# Tuning a nanobody against a Magnetospirillum DUF2478 protein

The surface this nanobody covers on its target, a DUF2478 domain-containing protein from Magnetospirillum, is mostly loop. Alanines and prolines form a low, nonpolar patch, bordered by strand residues and a short stretch of helix that carries both an acid and a base.

Target sequence: MPAPSPAIAAVVYAPGQPVEALLRDFAAELAAAGVRLGGLLQRTVPGPDHCKCRMEVVELDSGRHLSISQDLGSGSSSCSLDPSALAEASGAVRRAVEARVELVMVNKYGKAEQSGGGLAAEMLQAMSEGVPLLTTVPAALVDDWRAFTGDAGALLAPEAAALRAWWQSGVG

Starting nanobody: QVQLQESGGGLVQAGGSLRLSCAASGSISSDYVSTWYRQAPGKQREWVATMLPRGPLLYASSVEGRFTLSRDNAKNTVYLQMNSLKPEDTAVYYCNLYNPRDSYWGQGTQVTVSS

Backbone model:
């Protein structure tokens, strides 16, 4: 029998690769199969007239949407992050780990997490409590991700087949 | 400043092989990610393969087992060895080198695989 996959995995993506949809589609696939999921997936949505992009997180256990960007008013081409919504996102991840869901998904390991902020503490909690964790990591930050995880996780190609193979080989 | 030049494209029959080269005008530091993309006429650009600074090599499922990335640091060149080519591999192939500070693209090299 093949050995189980590592419980920690990161999908590695390069500039221009659409990993939001990949994780969203994978989460839907697992939920349809009855897997208990938790955590957050970020998505970029059309905003009101003043902000062409809005960033939301979707709580996987409840389906609740949280906006994490703010409308900066007429004429602005940029969005800003809402720190209070990010704190609510942290709580959602902590609850999922405490509930011992079968998989915690977190949108990404990015610059905030590289610096010890963002959702880094929640990812560490999932790892330390043995709850499987799936995230994405920009290819340029893979070395930092390896240091963060003690080189314990799997690095996955940004394709559905890689995510399915990781999950189907038995995570644990 | 780094400038990239792709070469090695051309016309080849199905089942054949080509080796693409991506030569950098300056030293490729150990922290650059090397990535190949391709774009067929009328289609969106498609990821092909990525070489992380300290591994692993990652390949799109459509090319895994047939394409191999490698690097020659003495020549500041990244290679994409393409074996068992199929008509579906016909595209312009682009090389990208990037790290958190910089991103460089080549101009592309045409690969045409005839049946």
């Amino acid at each position: 029998m093949p050995a189980p996959s590592p419980a920690i995995a990161a999908v590695v993506y390069a500039p221009g690769q659409p990993v939001e949809a990949l994780l969203r589609d994978f989460a839907a696939e697992l939920a349809a199969a009855g897997v208990r999921l938790g955590g957050l997936l970020q998505r970029t949505v059309p905003g009101p007239d003043h902000c062409k992009c809005r960033m939301e997180v979707v709580e996987l256990d409840s389906g609740r949407h949280l906006s994490i960007s703010q409308d900066l008013g007429s004429g602005s081409s940029s969005c800003s992050l809402d720190p209070s919504a990010l704190a609510e996102a942290s709580g959602a991840v902590r609850r999922a780990v405490e509930a011992r869901v079968e998989l915690v998904m977190v949108n990404k390991y990015g610059k905030a997490e590289q610096s010890g902020g963002g959702l880094a503490a929640e990812m560490l909690q999932a790892m330390s409590e043995g709850v499987p964790l799936l995230t994405t990591v920009p290819a340029a930050l893979v070395d930092d991700w390896r240091a963060f995880t003690g080189d314990a996780g799997a690095l996955l190609a940004p394709e559905a087949a890689a995510l399915r193979a990781w999950w189907q080989s038995g995570v644990g | 400043q780094v400038q990239l030049q792709e070469s090695g494209g051309g016309l080849v029959q199905a089942g054949g092989s080509l080796r693409l080269s991506c030569a950098a005008s300056g030293s490729i530091s150990s922290d650059y990610v090397s990535t190949w993309y391709r774009q067929a006429p009328g289609k969106q650009r498609e990821w092909v393969a990525t070489m992380l600074p300290r591994g692993p090599l990652l390949y799109a499922s459509s090319v895994e087992g047939r394409f191999t990335l490698s690097r020659d640091n003495a020549k500041n060149t990244v290679y994409l060895q393409m074996n068992s080519l199929k008509p579906e591999d016909t595209a312009v192939y682009y090389c990208n080198l990037y790290n958190p500070r910089d991103s460089y693209w080549g101009q592309g090299t045409q690969v045409t695989v005839s049946s």

Numbering is sequential along each chain, so it differs from standard antibody schemes. All structures and binding effects here are computed, not measured.

At the start, the nanobody's CDR2 lies along the target's V12, V142, D143, R146 and L155, while CDR1 and CDR3 cover target P15, A139 and A140. The framework joins in: its W47 rests against target Q17 and A157 to E159. Each round changes the nanobody and is compared with the template, the best design up to that point.

## Round 1: G55Y

With G55Y in CDR2, predicted affinity is much lower. The glycine's backbone hydrogen-bonds to target R146, whereas the tyrosine variant cannot be placed reliably on the target. Glycine permits turns that other residues find costly, so the loop may depend on that freedom. The template is unchanged.

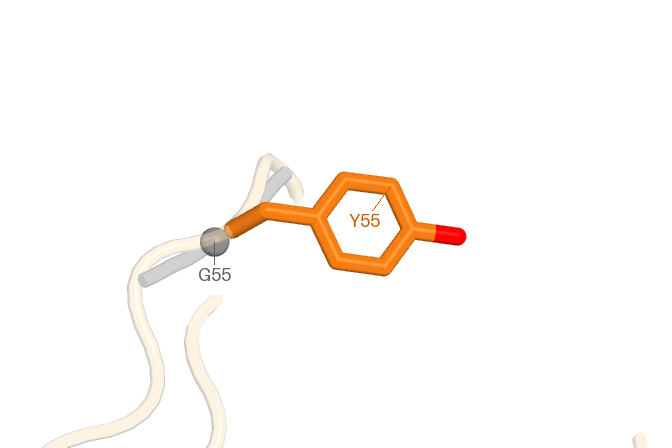
G55Y, with no target residue near enough to draw; in the close-ups, old side chains are gray, new ones orange and target residues blue. Dashes in these pictures mark polar contacts in a single prediction; the text goes by what most predictions agree on, which may be fewer bonds.

## Round 2: R54H, P56L, P100V

R54H and P56L in CDR2, together with P100V in CDR3, are expected to reduce affinity sharply. In the template, R54 forms a salt bridge with target D143, P56 leans on target L155, and P100 touches target A140. The variant has no dependable binding geometry. Removing a charge and two loop-stiffening prolines could hurt in several ways, and we cannot single one out. None is kept.

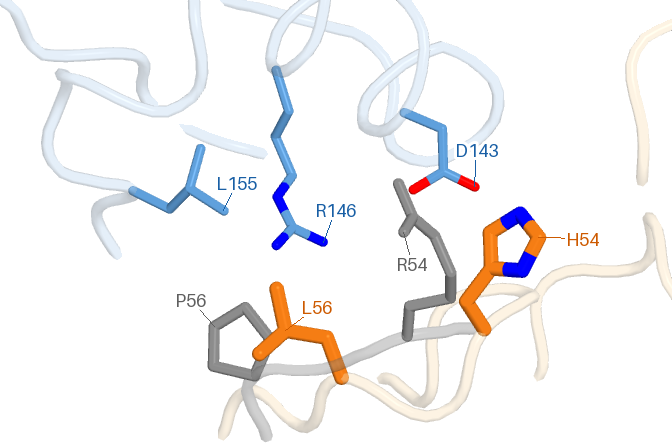
R54H and P56L beside target D143, R146 and L155.

## Round 3: R101D

The R101D variant, changed in CDR3, is predicted to bind more tightly. Neither side chain contacts the target consistently in these models, so there is no direct explanation. Elsewhere, the nanobody's R54 no longer sits close to the like charge of target R146, which may help. R101D enters the template.

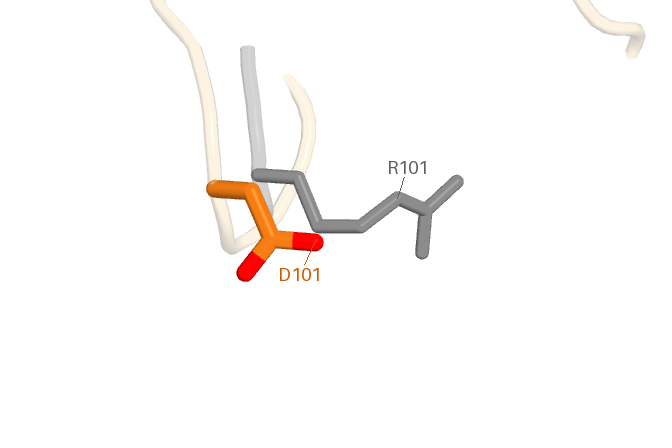
R101D, with no target residue close enough to be shown.

## Round 4: N99T

N99T in CDR3 leaves predicted affinity essentially unchanged. Asparagine and threonine both just graze target A140, so exchanging one small polar group for another probably matters little here. The template keeps N99.

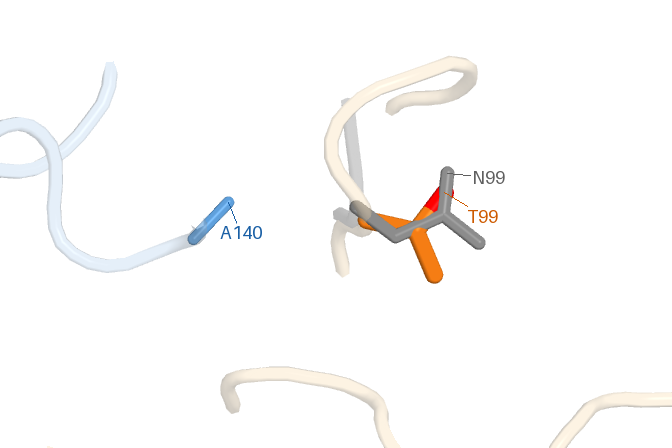
N99T next to target A140.

## Round 5: L52F

Predicted binding is far weaker with L52F in CDR2. The leucine nestles among target V12, A139 and V142, but with phenylalanine the model finds no convincing complex. Both are hydrophobic, which points to shape: a rigid ring may not fit where a branched chain does. L52 stays.

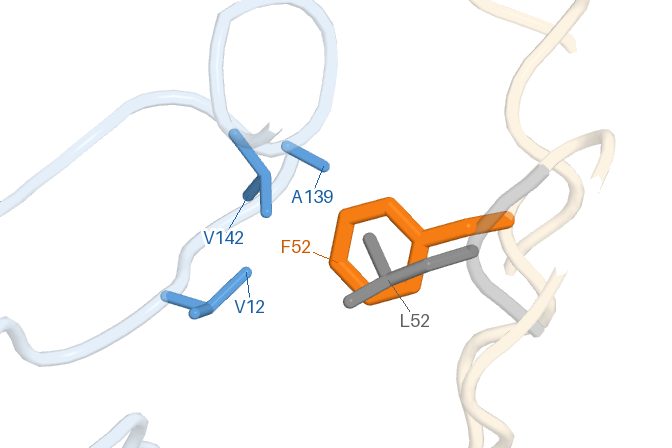
L52F among target V12, A139 and V142.

## Round 6: N96W

For N96W, at the base of CDR3, the predicted effect is negative. The asparagine only brushes target P15, while the tryptophan lies against it, and the nanobody's L58 gains contact with target A157. Aromatic rings often pair well with proline, so these contacts do not explain the loss. The change is dropped.

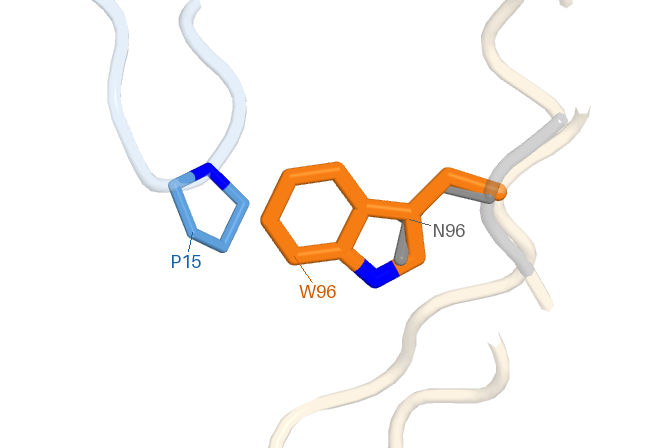
N96W beside target P15.

## Round 7: T35D, L58R

Combining T35D in CDR1 with L58R in CDR2 makes predicted affinity much lower. T35 lightly touches target A14 and L58 sits against target V12, whereas the variant's placement is too uncertain to interpret. Both changes bring a charge to nonpolar surface, where shedding water is likely to be costly, but either could be responsible. The template stands.

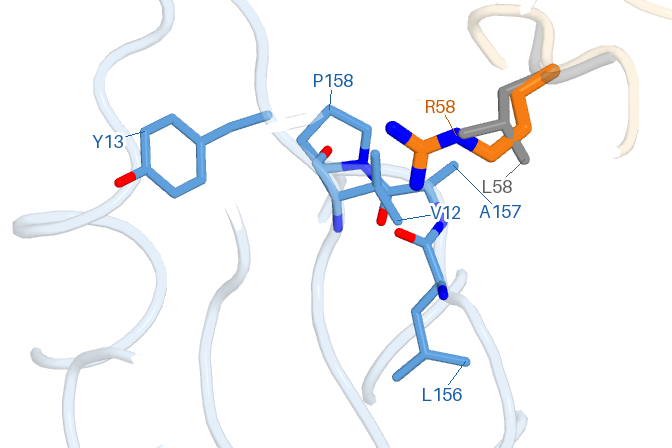
L58R, with the variant laid onto the earlier design's pose, near target V12, Y13, L156, A157 and P158.

## Round 8: S34A, S103E

S34A in CDR1 and S103E in CDR3 are together expected to enhance affinity. Position 34 has no persistent contact with the target before or after. At 103, the serine's glancing touch on target P15 becomes real packing, plausibly through glutamate's longer carbon chain. Alanine might also help the nanobody internally, so the credit stays with the pair. Both are carried forward.

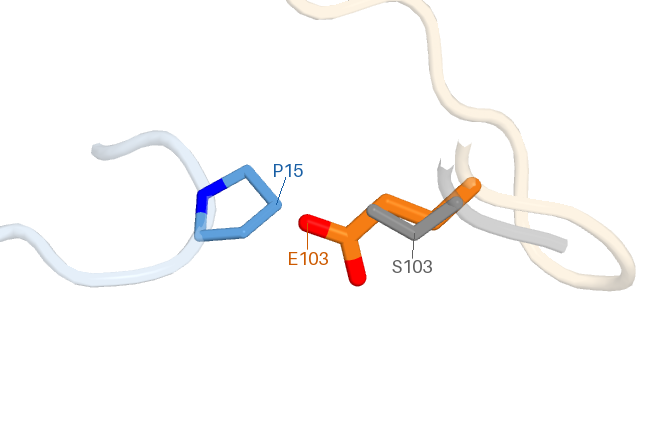
S103E against target P15.

## Round 9: P56E, Y98A, N99T

With P56E in CDR2 and Y98A and N99T in CDR3, predicted binding is stronger. E56 trades the proline's contact with target L155 for a salt bridge to target R146. Y98 had hydrogen-bonded to the backbone of target Y13, A139 and A140 and filled the space around them; A98 keeps only the contact with target P15. T99 still just skims target A140.

The neighbors adjust as well. The nanobody's V33 reaches target A140, and its P100 gains a backbone hydrogen bond to target K111 and contact with target L141, although S61 loses a hydrogen bond to target E159. Perhaps removing the ring lets CDR3 settle differently while the new salt bridge secures CDR2, but their shares are unknown. All three changes join the template.

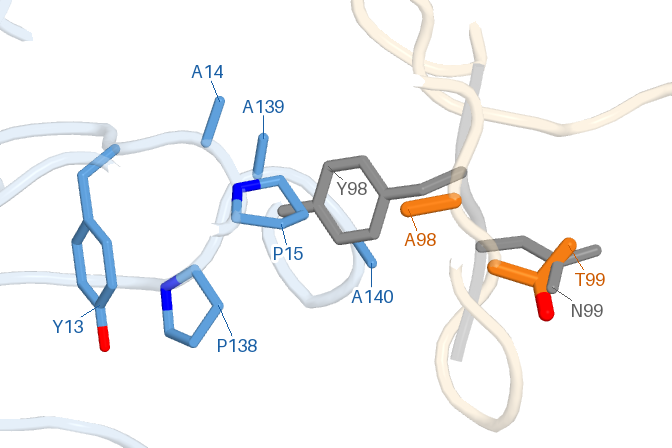
Y98A and N99T near target Y13, A14, P15, P138, A139 and A140.

## Round 10: L52V

The L52V variant, changed in CDR2, is predicted to bind more weakly. Valine still meets target A139 and V142. Elsewhere, the nanobody's P100 comes off target L141 and S61 regains its hydrogen bond to target E159. Taken with L52F, this suggests a site with a narrow preference for size and shape, which the shorter valine fills less well. Leucine is retained.

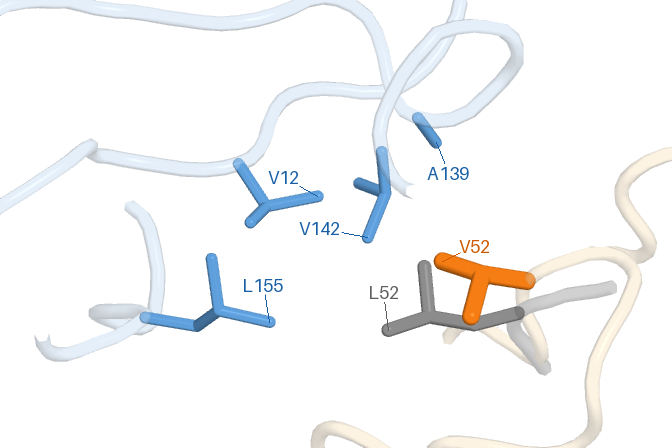
L52V among target V12, A139, V142 and L155.

## Round 11: L52R, P53S, D101S

L52R and P53S in CDR2, with D101S in CDR3, have a strongly negative predicted effect. In the template, L52 covers target A139 and V142, P53 skirts target A139 and D143, and D101 now forms a salt bridge with target K111. The variant yields no trustworthy pose. A charge in the leucine's hydrophobic site is a reasonable suspect, but so are the lost proline and the lost acid. All are discarded.

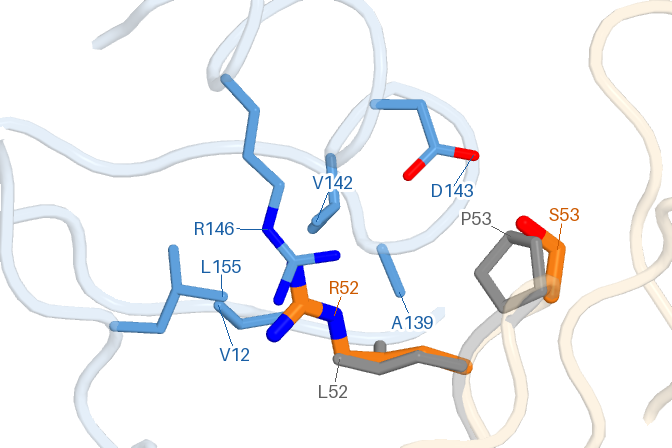
L52R and P53S, with the variant laid onto the earlier design's pose, near target V12, A139, V142, D143, R146 and L155.

## Round 12: P100S

Predicted affinity is about the same with P100S in CDR3. Serine gives up the proline's packing against target A140 and L141 but keeps the backbone hydrogen bond to target K111. The ring's contacts therefore seem to add little. P100 remains in the template.

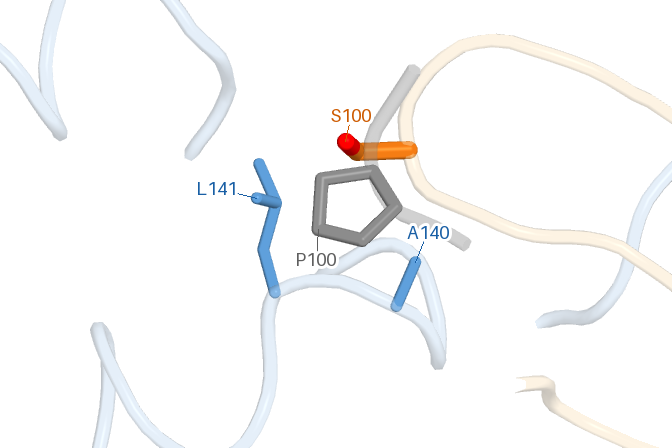
P100S beside target A140 and L141.

## Round 13: P53K, R54H, N96G

P53K and R54H in CDR2, plus N96G in CDR3, make no appreciable difference to predicted binding. The salt bridge to target D143 passes from R54 to K53, which reaches the acid far better than proline did, and H54 hydrogen-bonds to it too. The arginine's proximity to target R146, present again in this template, goes away, while G96 loses the asparagine's contact with target P15. It appears that either position can supply the positive charge, though gains and losses may be cancelling. The template is kept.

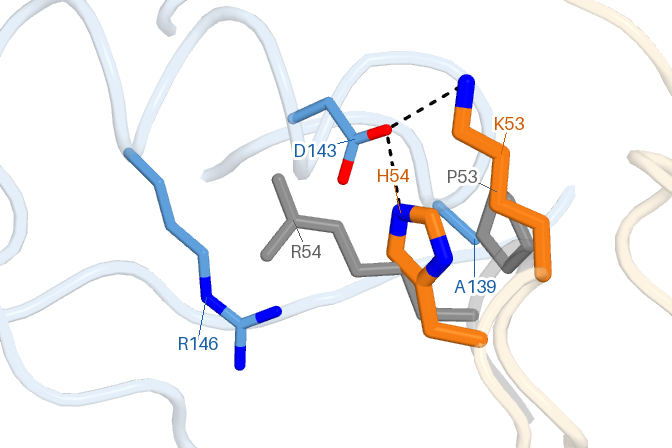
R54H and P53K near target A139, D143 and R146.

## Round 14: V33H, R54G

The variant with V33H in CDR1 and R54G in CDR2 is predicted to bind much more weakly. Histidine touches target A139 and A140 just as valine does, but glycine abandons the packing and salt bridge with target D143. This time no lysine takes over. That loss is the visible explanation, although the bulkier histidine may also cost something. Neither change is adopted.

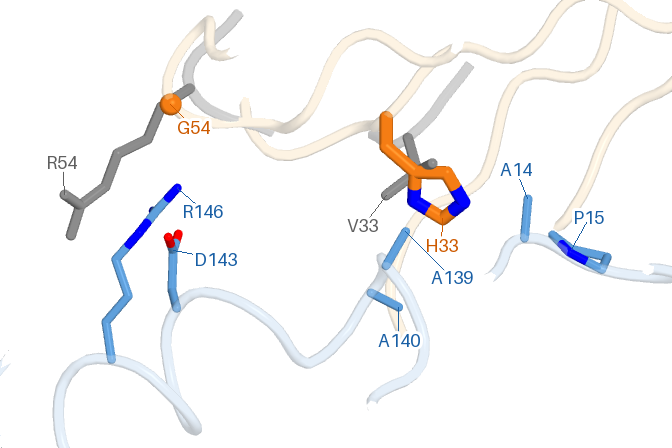
V33H and R54G with target A14, P15, A139, A140, D143 and R146.

## Round 15: V33A

Predicted affinity is higher with V33A alone in CDR1. Alanine keeps the contact with target A139 and lets go of target A140, as does the nanobody's P100, while framework W105 comes to rest on target P15. A smaller side chain may let the nanobody seat more comfortably on this low patch. V33A goes into the template.

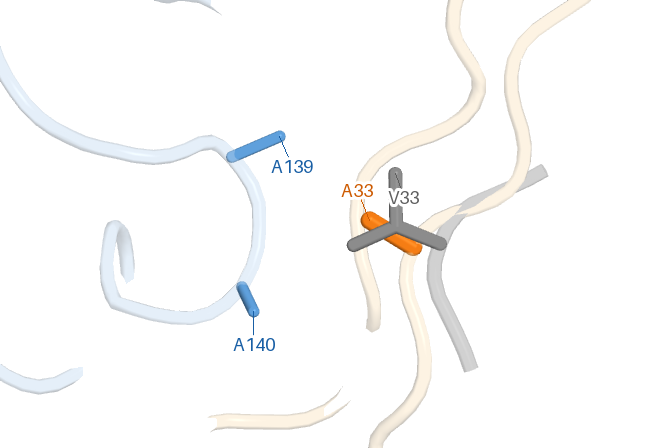
V33A next to target A139 and A140.

## Round 16: R54G, E56I, P100Y

R54G and E56I in CDR2, with P100Y in CDR3, are expected to reduce affinity greatly. G54 and I56 make only marginal contact, and the salt bridges to target D143 and R146 are both gone. Y100 keeps contact with target L141, lies along target K111 and hydrogen-bonds to its backbone. In the framework, S61 recovers its bond to target E159, but Y37 loses one to the backbone of target A14 and W105 leaves target P15. The missing charge pairs are the likeliest cause, though no change is isolated. The template stays as it is.

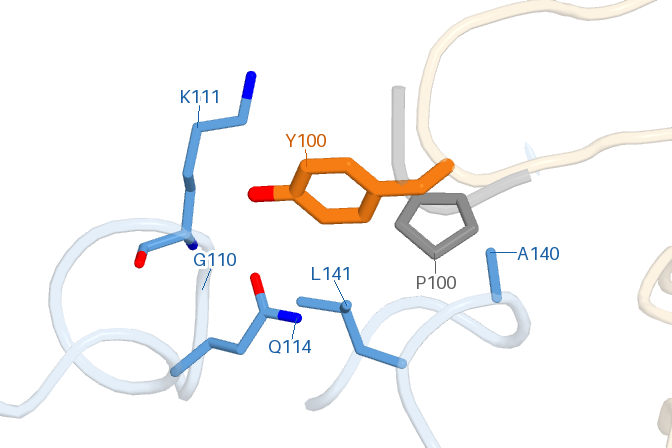
P100Y near target G110, K111, Q114, A140 and L141.

## The resulting design

The best design is the round 15 template, carrying V33A, S34A, P56E, Y98A, N99T, R101D and S103E. It has a confidently modelled interface and is predicted to bind much more tightly than the starting nanobody.

Final nanobody: QVQLQESGGGLVQAGGSLRLSCAASGSISSDYAATWYRQAPGKQREWVATMLPRGELLYASSVEGRFTLSRDNAKNTVYLQMNSLKPEDTAVYYCNLATPDDEYWGQGTQVTVSS

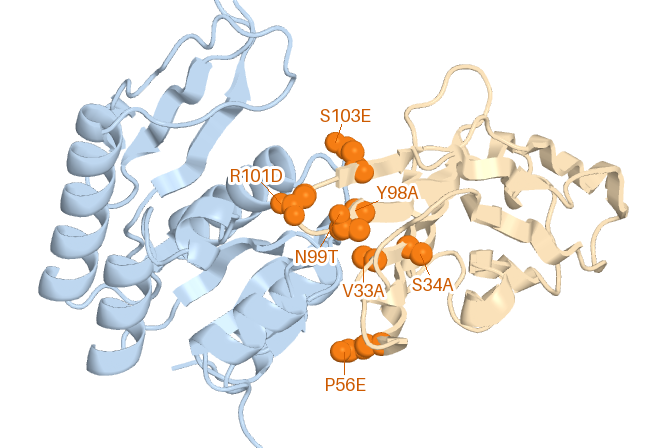
The whole final complex, with the target pale blue, the nanobody pale orange and side chains that differ from the start as orange spheres.

## What this target wants

The predictions favor a close nonpolar fit edged with complementary charges. On the nanobody, that means leucine at 52 against target A139 and V142, leucine at 58 on target V12, and glycine at 55. The charges are a base at 54, or possibly 53, facing target D143, an acid at 56 facing target R146, and an acid at 101 facing target K111.

Over the target's alanine and proline patch, small side chains are favored: alanine at 33 and, as part of a combined change, at 98. The nanobody's N96, E103 and W105 gather around target P15. Framework Y37, R45 and S61 bond to the target's backbone and W47 covers target Q17 and A157 to E159, though none of these framework positions is varied here. Positions 99 and 100 tolerate threonine and serine, respectively.

The predictions argue against aromatic rings at 52, 55 and 96, and against shortening 52 to valine. Less certainly, since the evidence comes from combined changes, they disfavor charges at 35, 52 or 58, and leaving target D143 without a partner.